# An antibody Fv against a Thermodesulfobacteriota nucleotidyl transferase domain

A valine near the target's C-terminus offered something unusual for a greasy residue: a strand backbone open to hydrogen bonding with an antibody loop. The target was a polymerase nucleotidyl transferase domain-containing protein from Thermodesulfobacteriota, and the binder was an antibody Fv. All structures and binding effects described here were computed, and only experiments could confirm them.

Target sequence: MLKRYITELKDILIKLNPYKAILFGSSVSGDFTDESDLDLIVILEKNDMPRNFDERTHNYSWVKEFLKPLNNKVPMDIIVYTKPEWSNFMKADNSFTREVLEKGVVLI

Starting Fv: VH: QVQLEQSGAEVKKPGSSVKVSCKASGPNFDFYVISWVRQAPGQGLEWMGRIFPLLDTINYAQKFQGRVTFTADKSTATSYMELRSLKSEDTAVYYCARIRNKGVIRSIDVWGLGTTVTVSS VL: DIVMTQSPLSLPVIPGEPASISCRSSQSLLDDVGFNYLDWYLQKPGQSPQLLIYLASRRASGVPDRFSGSGSGTDFTLTISRVEAEDVGVYYCLQNTPSYPWTFGGGTKLEIK

A model of the two together, with the target as the first chain:
Amino acid sequence: MLKRYITELKDILIKLNPYKAILFGSSVSGDFTDESDLDLIVILEKNDMPRNFDERTHNYSWVKEFLKPLNNKVPMDIIVYTKPEWSNFMKADNSFTREVLEKGVVLI
Amino acid sequence: QVQLEQSGAEVKKPGSSVKVSCKASGPNFDFYVISWVRQAPGQGLEWMGRIFPLLDTINYAQKFQGRVTFTADKSTATSYMELRSLKSEDTAVYYCARIRNKGVIRSIDVWGLGTTVTVSS
Amino acid sequence: DIVMTQSPLSLPVIPGEPASISCRSSQSLLDDVGFNYLDWYLQKPGQSPQLLIYLASRRASGVPDRFSGSGSGTDFTLTISRVEAEDVGVYYCLQNTPSYPWTFGGGTKLEIK
């Protein structure tokens, strides 16, 4: 199941050229089913915090356009961070942060 | 609880090839990143490269480019390192090791016991 | 390739006393997010290497707190606050930046006087 999407995802990520891309959730826990999302965090090569909602939405939309061919085939949860946003995420003390840092598989 | 079991010692002649196997215990072999590291007698550790079977991505250290091939068989949870055109300076212990490829960590956290390869005429 | 230089080559110590091992890189190991991609490994006599410190300063699971790592950029130190007999072996630093290849330092042999 995961293998059929991962090759296409790899090719897309090469073109996007992010700082880092992390696969998380059921796809890496071994619980992946036909109903599972393909859950991805993309960290961009950007060193600034988004100044407002429009900038954050632009970053997300830009990444989503690259992933759209794959997202048409499998439901995806896509989280997009700049480097400062990723740094803040790693400092958070919550279950989601721990799941990503302990179980998330780094693709790039 | 992951363990890496390597194939036994080998004695080879110059010019031949050697293929060392590395079988992983434990689940989710597809997500393992396997590194190969060698150590010549009395010398330090030398990184040879790594393979990520999930993505079919491989990086070789330049010194070995063209002489080494890493492969993996997901059905048997086994990685292989083949070194060709052996020379006496290839006499070493060859380790397979797992790179912990999760979150921000890129460390080699599980090591096999090593496979001694001796190249002599 | 990033060159890793360790010193000293050999470090005889008296049990109970501190020890310090230096590792220098030819390029900065600090990334834009603030991580230093420097690991420390110990190879005890007759054994495979084992991870001690990662990201320059974080102890691996099960590693005693007498081991600590410090430094940033190009200059890194492994410190053992009170050396014990079981600490003998060869210590290696490793740079594991996203740029391949990865490279080990030449090693530091810690031995009891």

H: and L: mark the binder's heavy and light chains, and residues without a prefix belong to the target. Numbering runs sequentially along each chain and follows no antibody scheme.

That valine, V106, was hydrogen bonded to H:N101 of CDR-H3. CDR-H2 lay against helix residues I6 and K10, while CDR-L1 reached Y19 and the stretch from K83 to M90. Each mutant was compared with the parent sequence, meaning the best design up to that point.

## The C-terminal strand and nearby helices

The CDR-H2 swap H:F52Y ranked far worse than the parent sequence. The phenylalanine had only grazed V105 and V106, yet with tyrosine the complex could not be modelled with confidence. Possibly the site had neither room nor a hydrogen-bond partner for the added hydroxyl.

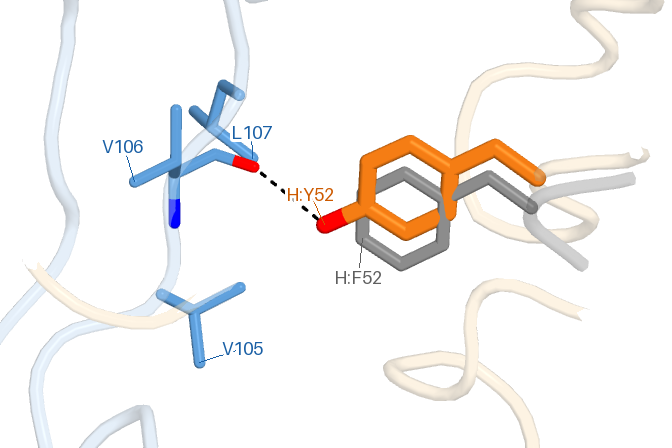
H:F52Y beside V105, V106 and L107, with the old side chain in gray, the new one in orange and target residues in blue. In every panel, a dashed line is a polar contact in that particular model; the text follows the consensus of the predictions, so the two can differ.

H:F52V also scored far below the parent sequence and gave no reliable pose. Since a smaller, purely nonpolar side chain did no better, the position probably depended on the particular shape of phenylalanine.

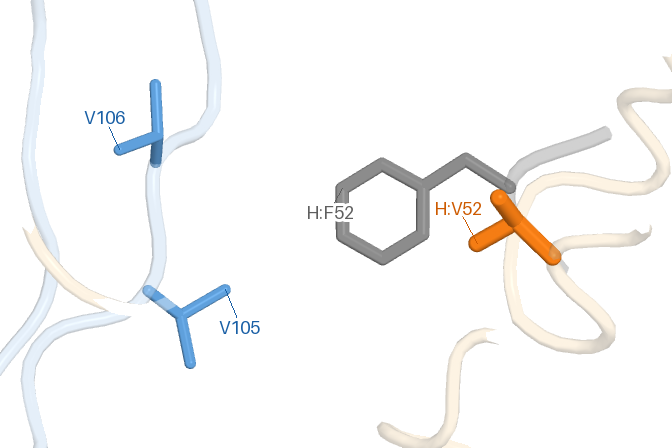
H:F52V with target residues V105 and V106.

With H:V104I in CDR-H3, predicted binding was stronger. Valine had rested on M90, whereas isoleucine lightly touched K20, W86, M90 and L101. Its extra carbon may have reached further across this largely hydrophobic patch, although H:L55 lost contact with I6. This mutant became the parent sequence.

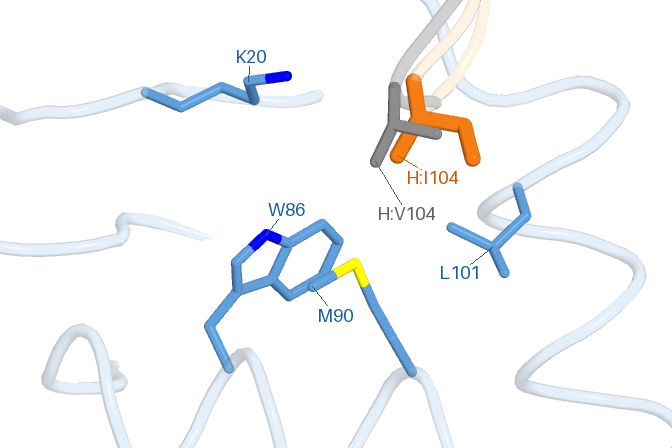
H:V104I among K20, W86, M90 and L101.

The pair H:N28F and H:F52D was expected to reduce affinity sharply. H:N28, in CDR-H1, had made no lasting target contact, and the mutant had no dependable pose. A carboxylate beside V105 and V106 was a plausible cause, but the two swaps were not separated.

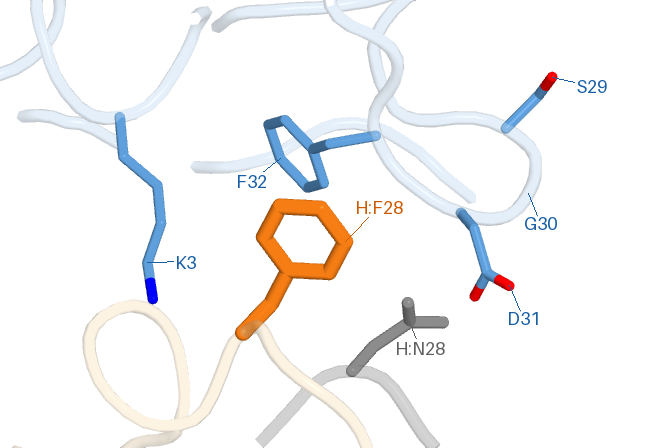
H:N28F near target residues K3, S29, G30, D31 and F32.

Combining H:F31I with H:F52W ranked far worse, again without a credible pose. The CDR-H1 ring of H:F31 had packed against L2, V28 and V105. Either removing that ring or fitting a bulky indole at H:52 could have been responsible.

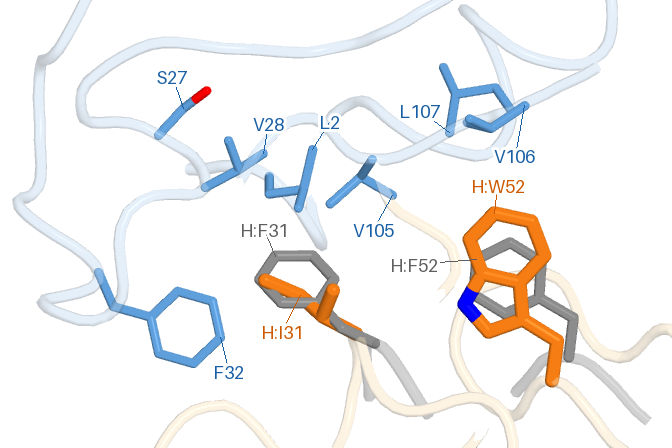
H:F31I and H:F52W with L2, V28, F32 and the V105 to L107 strand.

## The flanks at K10 and Y19

H:T57A in CDR-H2 left predicted binding about the same. Threonine had leaned on K10 and alanine scarcely reached it, suggesting that this contact contributed little. The swap was not kept.

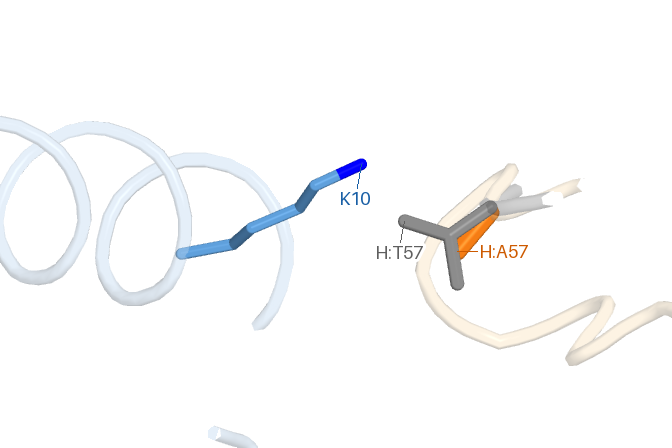
H:T57A next to K10.

The CDR-L1 mutant L:V33T was expected to be a much weaker binder. Threonine, similar in shape to valine, kept the packing against Y19 and K83 and added a backbone hydrogen bond to S87, while H:I104 settled onto M90. These contacts did not explain the drop.

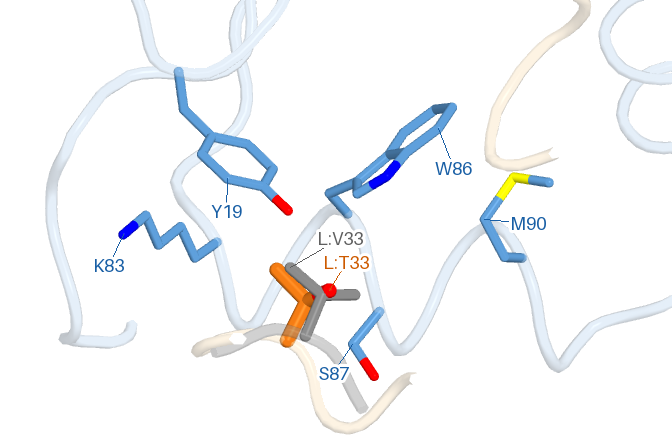
L:V33T with Y19, K83, W86, S87 and M90.

## The patch around L101 and its light-chain rim

Together, H:G103P and L:P98Q scored above the parent sequence. Glycine had made backbone hydrogen bonds to K20 and G104. Proline kept the first and lost the second, as might be expected of a residue with no backbone NH, but packed against I22, W86, V100, L101 and G104. In CDR-L3, L:Q98 brushed Y19, where proline had made no steady contact.

Elsewhere, H:F31 gained L23, H:L55 regained I6, and L:V33 moved from Y19 to M90. H:N101 lost its backbone-to-backbone bond with V106, and H:K102 its packing on K103. Filling a hydrophobic hollow with a rigid ring was an attractive explanation, though neither swap was tested alone. Both were carried forward.

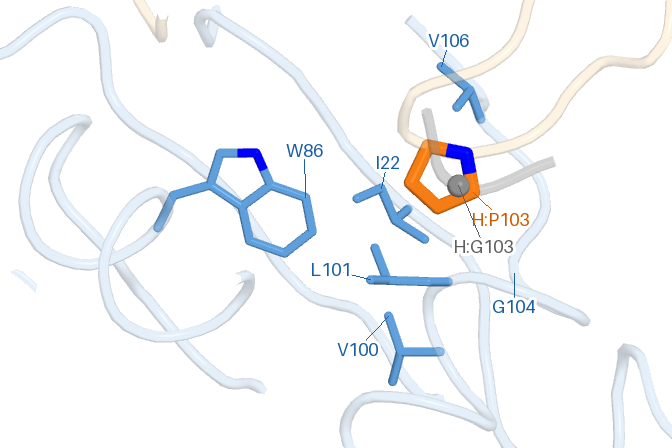
H:G103P surrounded by I22, W86, V100, L101, G104 and V106.

L:D32Y ranked level with the parent sequence and was not retained. Aspartate had formed a salt bridge with K83 but sat near the like charge of E45. Tyrosine packed on Y19 and K83 and hydrogen bonded to the K83 backbone, while L:Q98 replaced L:D31 as the hydrogen-bond partner of Y19. Gains and losses may have cancelled.

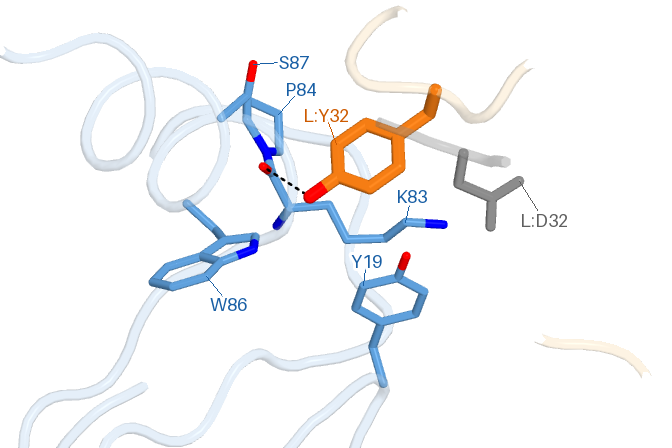
L:D32Y beside Y19, K83, P84, W86 and S87.

## The N-terminal helix and its surroundings

Predicted binding was far weaker for H:L54I with H:N101I, and no trustworthy pose emerged. H:L54 had packed on L2 and I6, while H:N101 had packed on V106 and hydrogen bonded to its backbone. An isoleucine side chain cannot make that bond, and branching near the backbone could also have altered the fit at H:54. Their shares of the loss were unresolved.

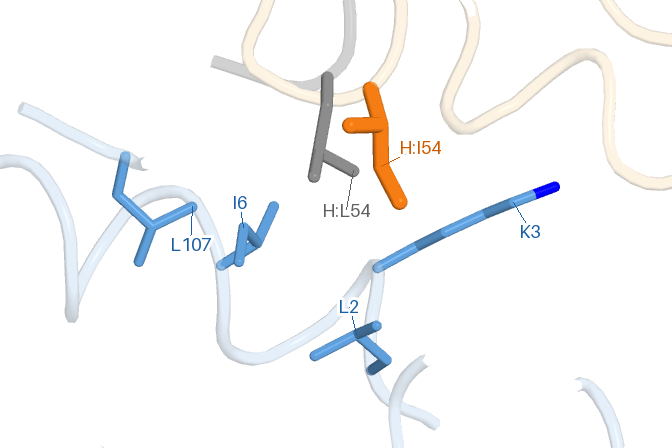
H:L54I with L2, K3, I6 and L107.

H:F31L with L:V33D was expected to leave affinity essentially unchanged, and neither swap was adopted. Leucine gave up the ring's contacts with L2, L23, V28 and V105 and met the target's F32 instead. Aspartate lay against M90 as valine had, and L:D32 was no longer close to E45. Tolerance of a charge at L:33, albeit in a different background, argued against blaming the earlier threonine result on polarity alone.

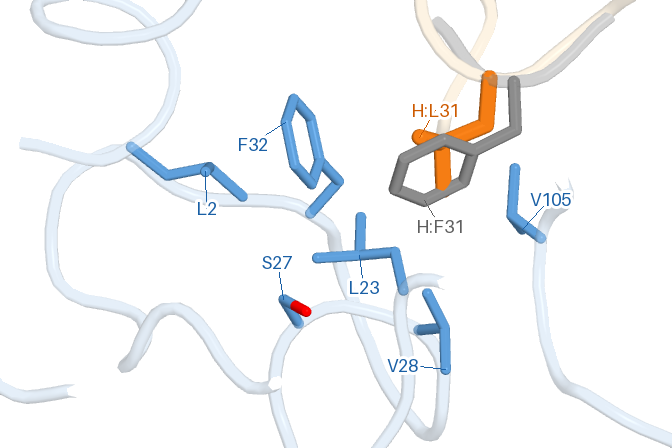
H:F31L with target residues L2, L23, S27, V28, F32 and V105.

H:L55F was expected to enhance affinity and became part of the parent sequence. Leucine had packed against I6, K10 and L107. Phenylalanine kept all three and reached L13 and I108, probably filling the space between helix and strand more completely, though its backbone bond to K10 was lost.

Around it, H:D56 gained a salt bridge with K10, H:N101 recovered its backbone pairing with V106, and H:K102 bonded to the K103 backbone. H:P103 lost its links to K20 and W86, and L:D31 its bond to Y19.

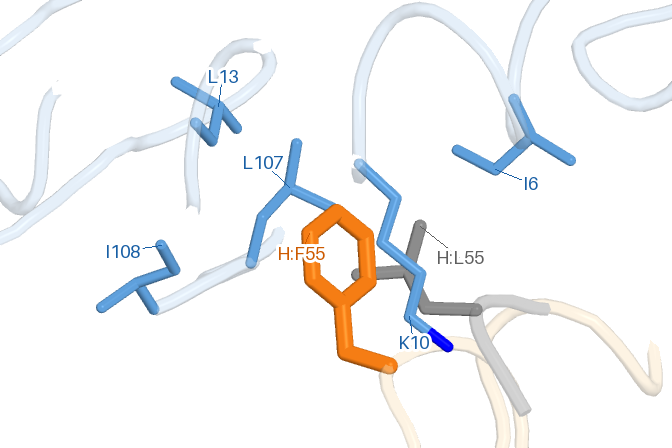
H:L55F among I6, K10, L13, L107 and I108.

Lengthening two acidic side chains with H:D30E and L:D32E made no appreciable difference to the ranking. H:E30 formed a salt bridge with K3, which aspartate had only grazed, while L:32 stayed in marginal contact with S87 and K91. H:F31 lost L23. The new ion pair may have been too exposed to water to add much, and the parent sequence stood.

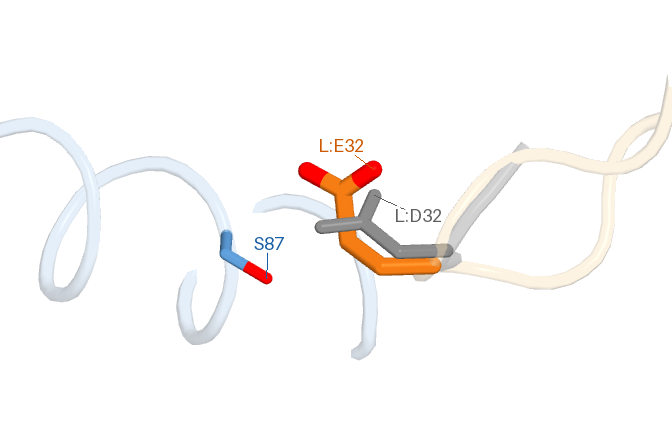
L:D32E near S87.

H:L54V with H:D56W scored below the parent sequence. Valine still packed on I6, but tryptophan barely reached K10, where aspartate had formed a salt bridge. H:F55 gained contact with the target's L9 and a backbone bond to K10, and H:P103 a bond to K20. However, H:N101 lost its backbone pairing with V106, H:P103 its packing there, and H:K102 its packing on K103. The missing salt bridge and looser CDR-H3 may both have mattered, but neither swap was isolated.

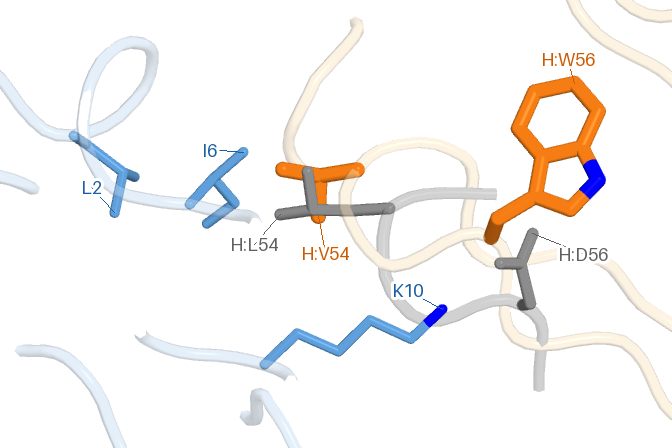
H:L54V and H:D56W with L2, I6 and K10.

## The backbone at L101

H:I104P was expected to be a weaker binder. Isoleucine had packed on L101 and shared a backbone hydrogen bond with it, whereas proline touched M90 instead. The missing NH and stiffer backbone probably shifted the loop. H:P103 traded L101 for W86, H:F31 lost L2 and the H:D56 salt bridge disappeared, despite regained hydrogen bonds to K10 and Y19.

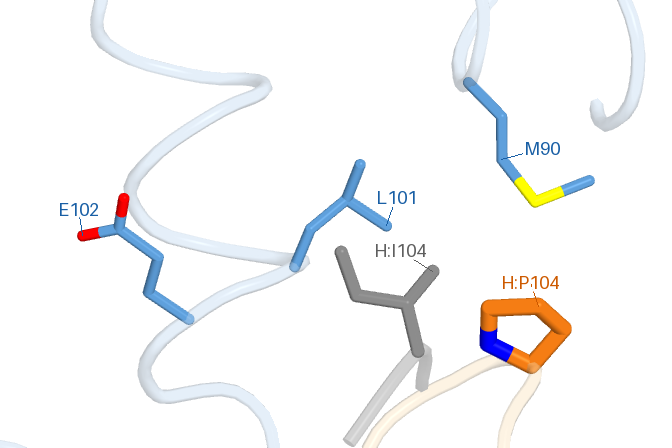
H:I104P beside M90, L101 and E102.

## The interface as a whole

The best design carried H:L55F, H:G103P, H:V104I and L:P98Q. It ranked far better than the starting Fv, and its interface was predicted with confidence.

Final Fv: VH: QVQLEQSGAEVKKPGSSVKVSCKASGPNFDFYVISWVRQAPGQGLEWMGRIFPLFDTINYAQKFQGRVTFTADKSTATSYMELRSLKSEDTAVYYCARIRNKPIIRSIDVWGLGTTVTVSS VL: DIVMTQSPLSLPVIPGEPASISCRSSQSLLDDVGFNYLDWYLQKPGQSPQLLIYLASRRASGVPDRFSGSGSGTDFTLTISRVEAEDVGVYYCLQNTQSYPWTFGGGTKLEIK

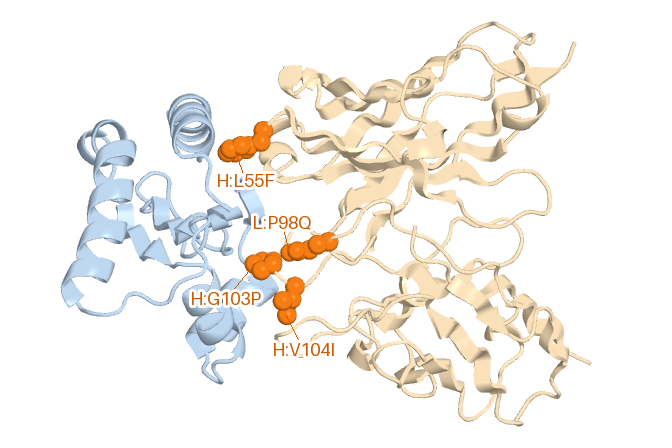
The final complex, with the target in pale blue, the binder in pale orange and side chains that differ from the start as orange spheres.

The predictions favored hydrophobic filling held in register by backbone hydrogen bonds. In CDR-H2, that meant phenylalanine at H:52 against L107 and at H:55 between the I6 to L13 helix face and the strand. Leucine at H:54 covered I6, and aspartate at H:56 paired with K10. In CDR-H3, the preferred arrangement had asparagine at H:101 bonding to the V106 backbone, proline at H:103 against I22 and L101, and isoleucine at H:104 supplying both packing and a backbone bond to L101. H:F31, L:V33 and L:F35 added nonpolar contacts, and L:R58 paired with E102.

The predictions disfavored replacing H:F52, proline at H:104 and threonine at L:33. Paired swaps also counselled caution at H:54, H:56 and H:101. The tested changes at H:30, H:57 and L:32 offered no predicted gain, even when they added a salt bridge or hydrogen bond.